# Mutating a minibinder against an EAL domain-containing protein

The starting design is a 66-residue, three-helix minibinder modelled against an EAL domain-containing protein. Its structures and all effects on binding are computational predictions, not measurements.

Target: MTTSASLVDDLREAVASGGLSIAYQPQFALGPGGVSSAPVAVEGLCRWTRGPDDEVPPSTFIPIAERADLIEEIDVLMLERGAAQVAAWQQDGHPVGLATNASPSHITFDYADAVIARLEDLSIDPASVTIEITESPSPQLLPVMDGPLQLLRSLGLAISIDDFGSRDTTIEMVEALPIDEIKIDRSLTQRADAAASDFVAGVVERAARYGWRVLAEGIETTADLERAIARGCHRGQGYLLGAPMGVAELERLL

Starting binder: MTRRERRRRKLRELLRRTEEYIERKEAGDDDDLSDEDRRYFGNMSVEQARRLKEKIVAFIEELERQ

This is the structural model for those sequences.
Amino acid sequence: MTTSASLVDDLREAVASGGLSIAYQPQFALGPGGVSSAPVAVEGLCRWTRGPDDEVPPSTFIPIAERADLIEEIDVLMLERGAAQVAAWQQDGHPVGLATNASPSHITFDYADAVIARLEDLSIDPASVTIEITESPSPQLLPVMDGPLQLLRSLGLAISIDDFGSRDTTIEMVEALPIDEIKIDRSLTQRADAAASDFVAGVVERAARYGWRVLAEGIETTADLERAIARGCHRGQGYLLGAPMGVAELERLL
Amino acid sequence: MTRRERRRRKLRELLRRTEEYIERKEAGDDDDLSDEDRRYFGNMSVEQARRLKEKIVAFIEELERQ
Repeated sequence: MTTSASLVDDLREAVASGGLSIAYQPQFALGPGGVSSAPVAVEGLCRWTRGPDDEVPPSTFIPIAERADLIEEIDVLMLERGAAQVAAWQQDGHPVGLATNASPSHITFDYADAVIARLEDLSIDPASVTIEITESPSPQLLPVMDGPLQLLRSLGLAISIDDFGSRDTTIEMVEALPIDEIKIDRSLTQRADAAASDFVAGVVERAARYGWRVLAEGIETTADLERAIARGCHRGQGYLLGAPMGVAELERLL
Repeated sequence: MTRRERRRRKLRELLRRTEEYIERKEAGDDDDLSDEDRRYFGNMSVEQARRLKEKIVAFIEELERQ
């Protein structure tokens, strides 16, 4: 009978011993001509299997990791593994990039230093790497994040903010950060009403002024895809285009 | 090279790139930017670039205090 304290200890061991794995979800370019033939990037997503037939869903272990202060190490591990894999694909002639997650609570100069060091150790083009900020930062974090994000961007990395439209984050708050991409939350992608379309069109118009990409997440139907294209989204991901998958399956798309 | 030394070097380089960007923008001659600078600065106005310069100086000063 496992308690959440026991699950925390198992997670710490998995982090320390390399018991976590990575899955890749493809991201595609969108435009008036449709969807790109190959993914332009893959999002690296942490997976945890405790034993045969015992996969712990991210919805279960990510909150545990946050409470146990393990998220920074998980994010850095996923960056390292994802960057190595993407570097290998690029060396094989596949121009695919990496999107990797980072919690705002640990986006510091120390984090930026760690990212820089790992990318310098790998043969990956920094311009092909996107850091996805996994949730809306609190106002207190904005000044702390600015320097590290500016440093990463100056080396070519892109900065993306996740789940826009699902929380109280305003476009003005996002404009205060040095970002390159906004990810539209699935709840807006999947709504067909005029209010949702107007909201996303406003984001796309603002993005054109700042040179941002707009990525629609949660594309699950052809109608979702057609709306994302009609709304002017530049990239898309979701189960219609590909669920998170392993290396062998992803390689069939390259 | 230590991580602190690497950070200082990259921040100083960013400062130099920002100063050069301001000079080119004020002269109306930003056609020769490297791909890296074009990507980073985009269509940043001179006033925005001056604010960025002030931030970079502050980042370097904070690093020097640590």

The binder lies across two helical stretches of the target, F109 to E120 and D146 to L155. Its first helix makes salt bridges from R7 to target D110 and D113, and from R6 and K10 to E120. The second brings Y40 against target Q150, R153 and S154. On the third, K55 pairs with target D146 and F59 rests against F109.

## R to K at position 6, K to R at 10, L to A at 52

Binder R6 and K10 pair with target E120, K10 also lies against I116 and L155, and L52 grazes Q150. The mutant is predicted to boost binding and becomes the best design so far. R10 keeps the salt bridge and touches I116 and L151, K6 only brushes E120, and A52 has no lasting contact. These contacts do not readily explain the gain.

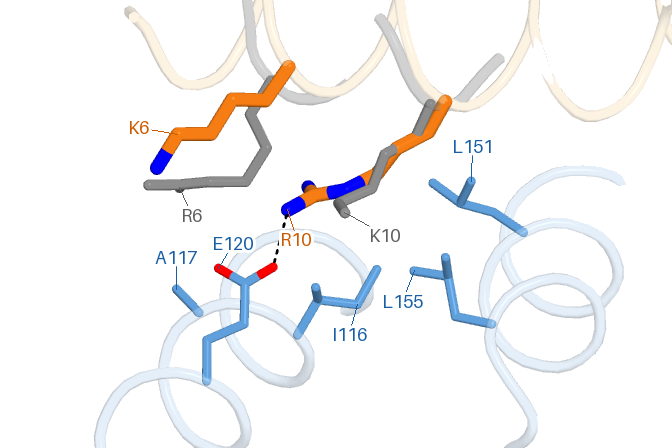
K to R at position 10 and R to K at 6 near target I116, E120 and L151, with old side chains gray, new ones orange and target residues blue. Here and below, any dashes link polar atoms that lie close in one sampled model; some don't hold up in repeat predictions, and the text doesn't count them.

## F to W at position 59

F59 sits against target F109, D146 and G147. Predicted binding is much stronger with tryptophan, which is carried forward. W59 keeps these neighbours and also reaches Q150. The larger ring probably covers more of the surface beside G147, which has no side chain to obstruct it.

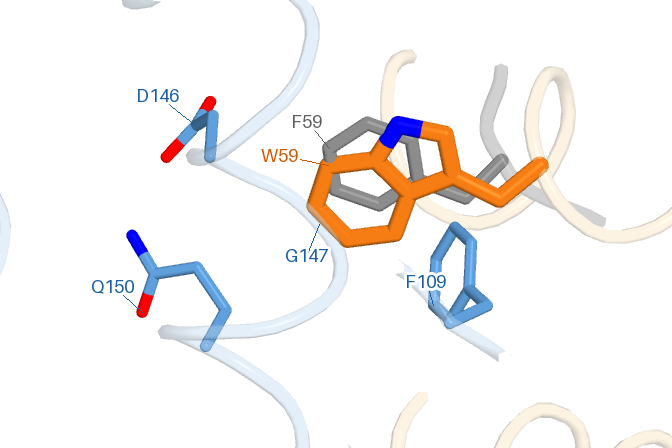
F to W at position 59, with target F109, D146, G147 and Q150.

## R to L at position 10, E to L at 36

R10 touches target I116 and pairs with E120, while E36 skims S154 and L155. Together the mutations are predicted to be advantageous, and both are retained. L10 nestles against I116, L151 and L155, L36 meets L155, and K6 takes up the salt bridge to E120. Leucines plausibly suit this hydrophobic patch better than charged residues, though their separate contributions are unknown.

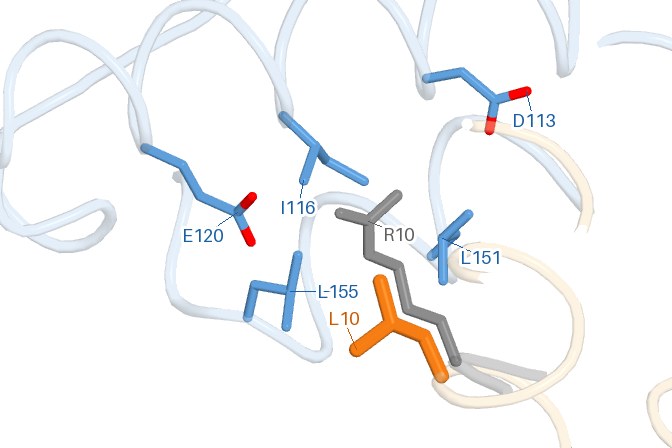
R to L at position 10, with target I116, E120, L151 and L155.

## K to E at position 6

K6 leans on target E120 and forms a salt bridge with it. Reversing the charge is predicted to be very damaging, and lysine stays. The mutant cannot be placed reliably on the target, so its contacts are unknown, but repulsion from E120 is a likely cause.

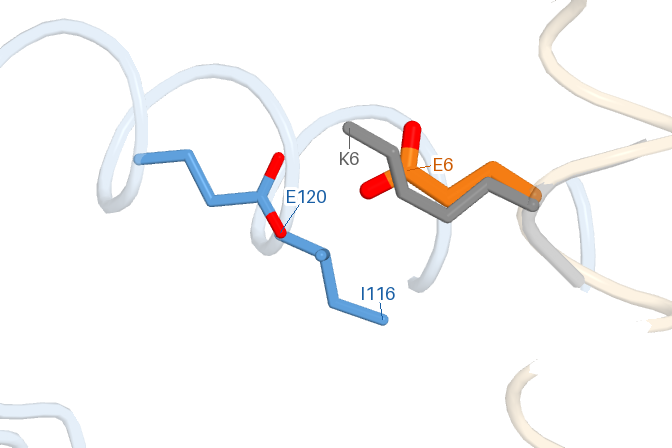
K to E at position 6, laid onto the earlier design's pose, with target I116 and E120.

## R to Q at position 3, R to H at 39, Y to L at 40

R3 rests on target D113 and A114. R39 hydrogen-bonds to the G156 backbone, near the like-charged R213, and Y40 hydrogen-bonds to Q150 while covering R153 and S154. This set is predicted to diminish binding and is dropped. Q3 touches only D113, H39 bonds to R153 and the L157 backbone, and L40 loses Q150. The missing tyrosine hydroxyl may matter, but binder R17 and L36 also lose their contacts.

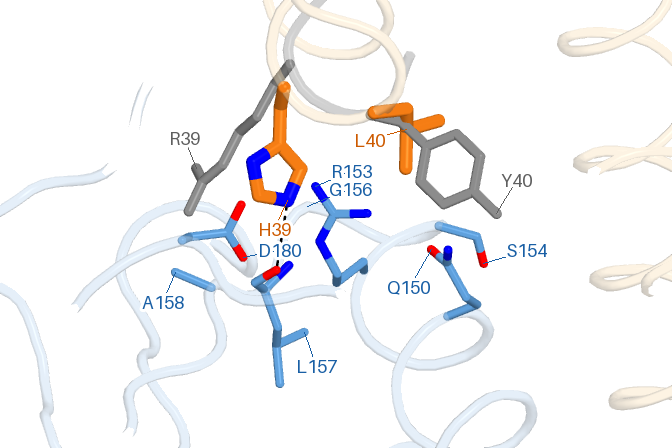
R to H at position 39 and Y to L at 40, with target Q150, R153, S154, G156 and L157.

## K to E at position 6, N to T at 43

K6 pairs with target E120, whereas N43, in a loop, has no consistent partner. Predicted binding is far weaker, and neither mutation is kept. T43 remains unengaged, while E6 sits near E120, supporting repulsion as the explanation for both mutants with glutamate here.

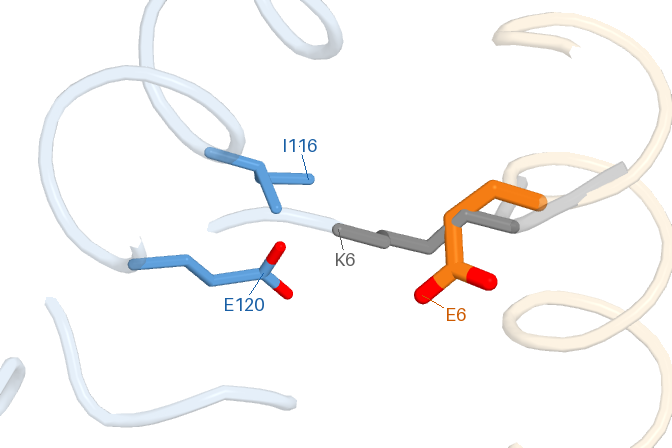
K to E at position 6, with target I116 and E120.

## R to K at position 3

R3 lies on target D113 and A114. Lysine is predicted to be tolerated, with no clear gain, so arginine remains. K3 touches only D113, suggesting that the A114 contact contributes little.

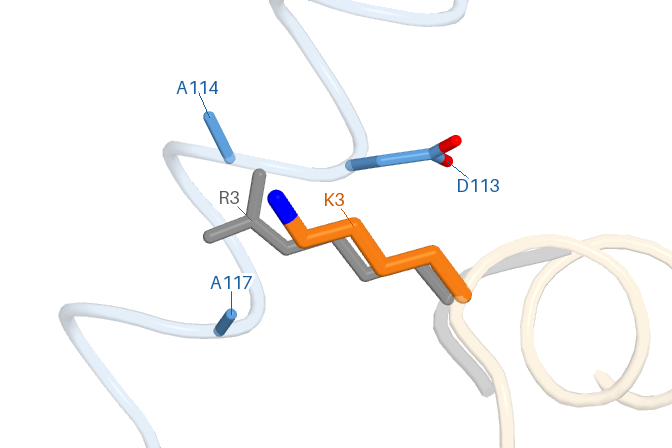
R to K at position 3, with target D113, A114 and A117.

## L to V at position 10, L to R at 11, N to Y at 43

L10 contacts target I116, L151 and L155, L11 grazes L151, and N43 is free. The combination is predicted to be very harmful and is discarded. The binder shifts, with V10 reaching only L151, R11 pairing with D113 and Y43 touching A176. A shorter side chain and a new charge beside the hydrophobic patch may both disturb the fit.

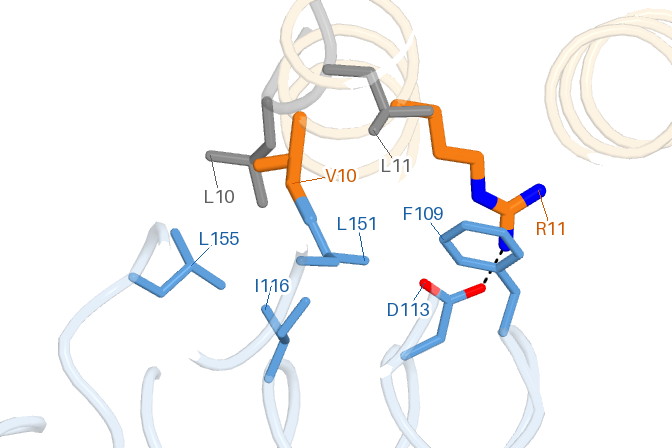
L to V at position 10 and L to R at 11, with target F109, D113, I116, L151 and L155.

## K to M at position 6, L to E at 10, W to E at 59

K6 pairs with target E120, L10 covers the patch around I116, and W59 lies against F109 and G147. These mutations are predicted to diminish binding sharply and are rejected. The binder adopts a different pose, with E10 pairing with R235 and E59 touching P32. Losing a salt bridge and turning two hydrophobic contacts acidic probably leaves the original site unfavorable.

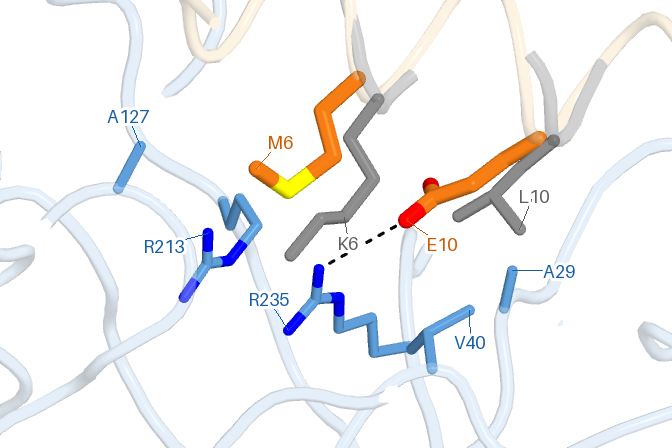
L to E at position 10 and K to M at 6, with the old binder laid onto the new pose near target A29, V40 and R235.

## E to K at position 26, N to H at 43

Neither E26 nor N43 touches the target consistently. Predicted binding is essentially unchanged, and the best design so far stands. The replacements make no lasting contacts either, which probably explains their indifference.

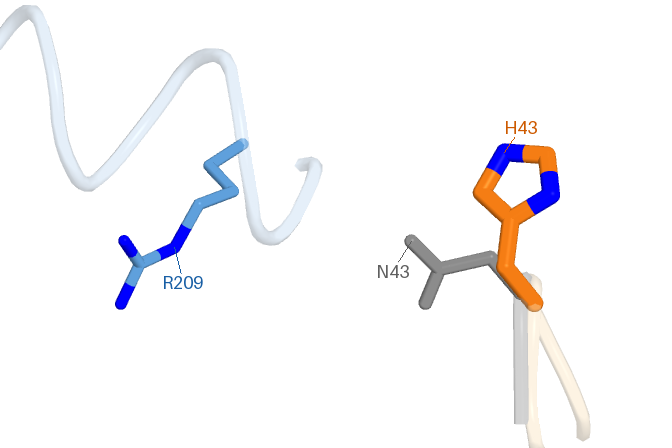
N to H at position 43, with target R209.

## R to V at position 7, R to L at 17

R7 lies against target F109 and pairs with D110 and D113, while R17 hydrogen-bonds to the S154 backbone. The pair is predicted to be highly damaging, so both arginines stay. V7 still touches F109 and D113, but L17 disengages and the binder shifts. Neither nonpolar side chain can replace the polar bonds, although their shares of the loss cannot be separated.

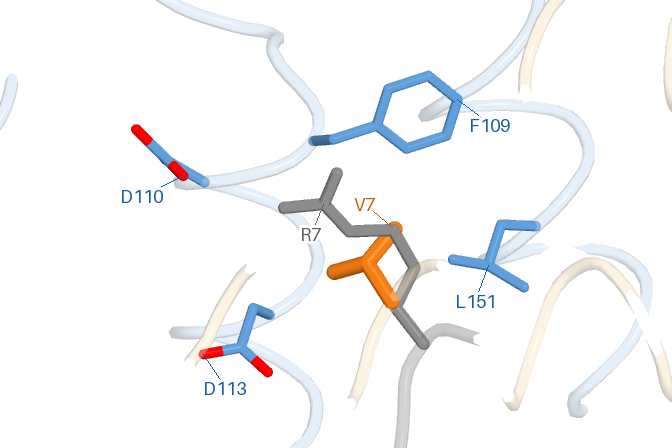
R to V at position 7, with target F109, D110 and D113.

## L to A at position 14, L to M at 36

L14 rests on target S154, and L36 on L155. Predicted binding is much weaker, and the mutant is set aside. A14 and M36 only skim these residues, and binder Y40 no longer packs against Q150. Looser packing at either position could be responsible.

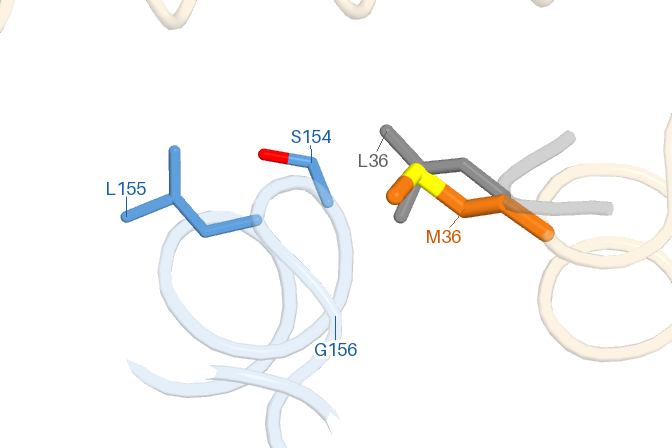
L to M at position 36, with target S154, L155 and G156.

## N to H at position 43

N43 has no steady partner on the target. On its own, histidine is predicted to be harmless but offers no advantage, and it is not adopted. H43 is equally unengaged, consistent with a position outside the interface.

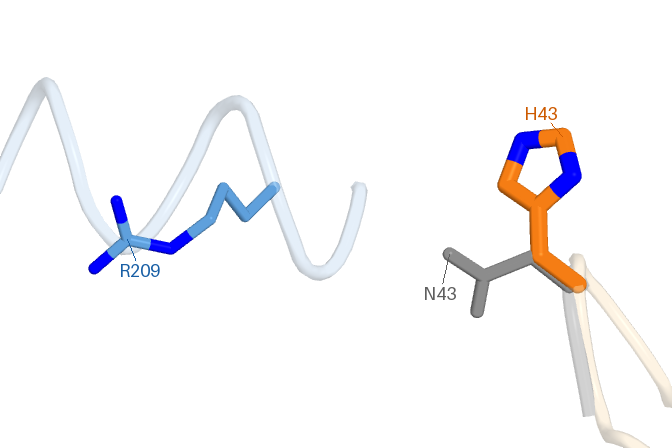
N to H at position 43, with target R209.

## L to Y at position 14

L14 sits against target S154. Tyrosine is predicted to diminish binding greatly, so leucine remains. Y14 reaches Q150 as well as S154, but binder L10 loses L151 and Y40 stops packing against Q150. The bulky ring appears to gain its contact at its neighbours' expense.

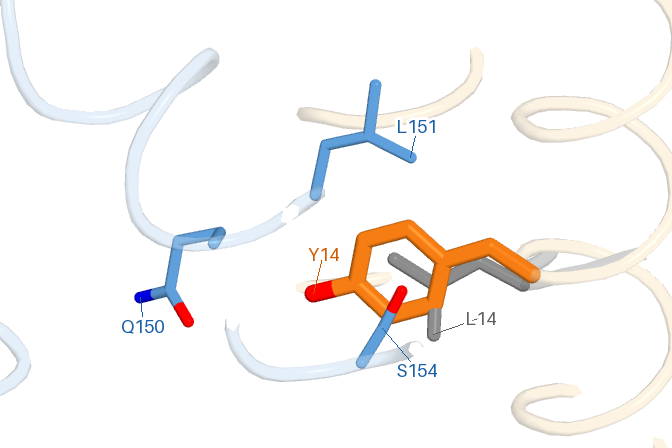
L to Y at position 14, with target Q150, L151 and S154.

## L to M at position 11, K to H at 55

L11 brushes target L151, and K55 pairs with D146. The mutant is predicted to be harmful and is not retained. M11 gains packing against F109 and L151, but H55 barely reaches D146. Histidine is shorter and mostly uncharged, so the lost salt bridge may outweigh the added packing.

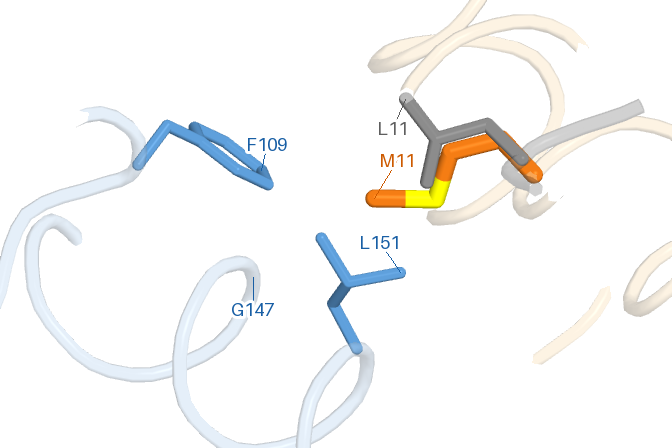
L to M at position 11, with target F109, G147 and L151.

## A to L at position 52

A52 makes no lasting target contact. Restoring leucine is predicted to be neutral, and alanine stays. L52 merely grazes Q150, suggesting that this position contributed little to the first mutant's gain.

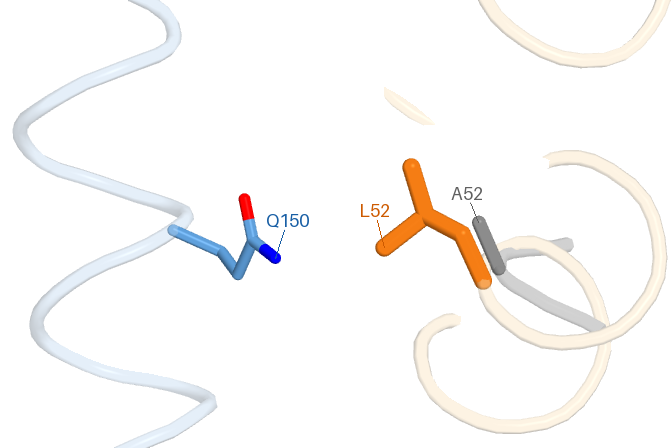
A to L at position 52, with target Q150.

## K to N at position 6, Y to L at 40, K to H at 55

K6, Y40 and K55 make polar bonds to target E120, Q150 and D146, respectively. Predicted binding is far weaker, and the mutations are discarded. N6 and H55 only brush their former partners, while L40 keeps R153 and S154 but loses Q150. The losses probably accumulate across the three helices.

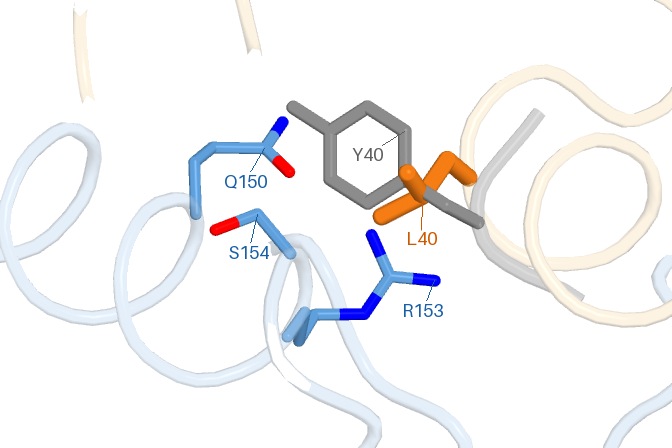
Y to L at position 40, with target Q150, R153 and S154.

## What the target wants from a binder

The best design overall differs from the start by K6, L10, L36, A52 and W59. Its interface is modelled with confidence, and its predicted binding is much stronger.

Final binder: MTRREKRRRLLRELLRRTEEYIERKEAGDDDDLSDLDRRYFGNMSVEQARRAKEKIVAWIEELERQ

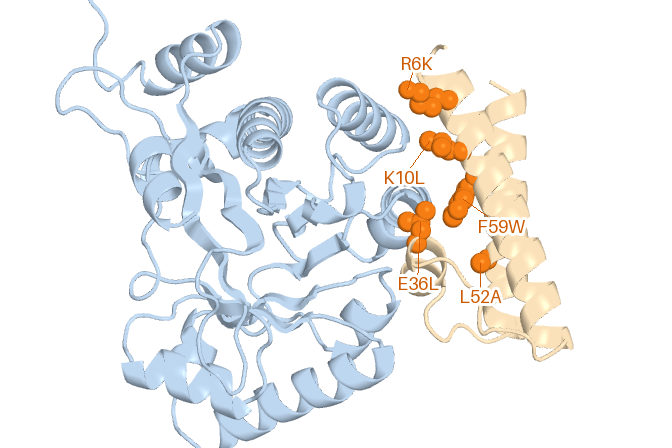
The final complex, with the target pale blue, the binder pale orange and side chains that differ from the start as orange spheres.

The predictions favor a hydrophobic centre bordered by polar bonds. Tryptophan at binder position 59, against target F109 and G147, gives the clearest single gain. Leucines at 10 and 36 suit the patch formed by target I116, L151 and L155, and leucine at 14 fits against S154.

Around this centre, the predictions favor positive residues facing the target's acids: binder K6 for E120, R7 for D110 and D113, and K55 for D146. They also favor keeping the hydrogen bonds from binder Y40 to target Q150 and from R17 to the S154 backbone. The evidence for positions 7, 10, 17, 36, 40 and 55 comes only from combined mutations.

Binder positions 3, 26, 43 and 52 appear more permissive. The clearest things to avoid are a negative charge at 6 and a bulky ring at 14, and the predictions also disfavor combinations that shrink the hydrophobic side chains or put charges in their place.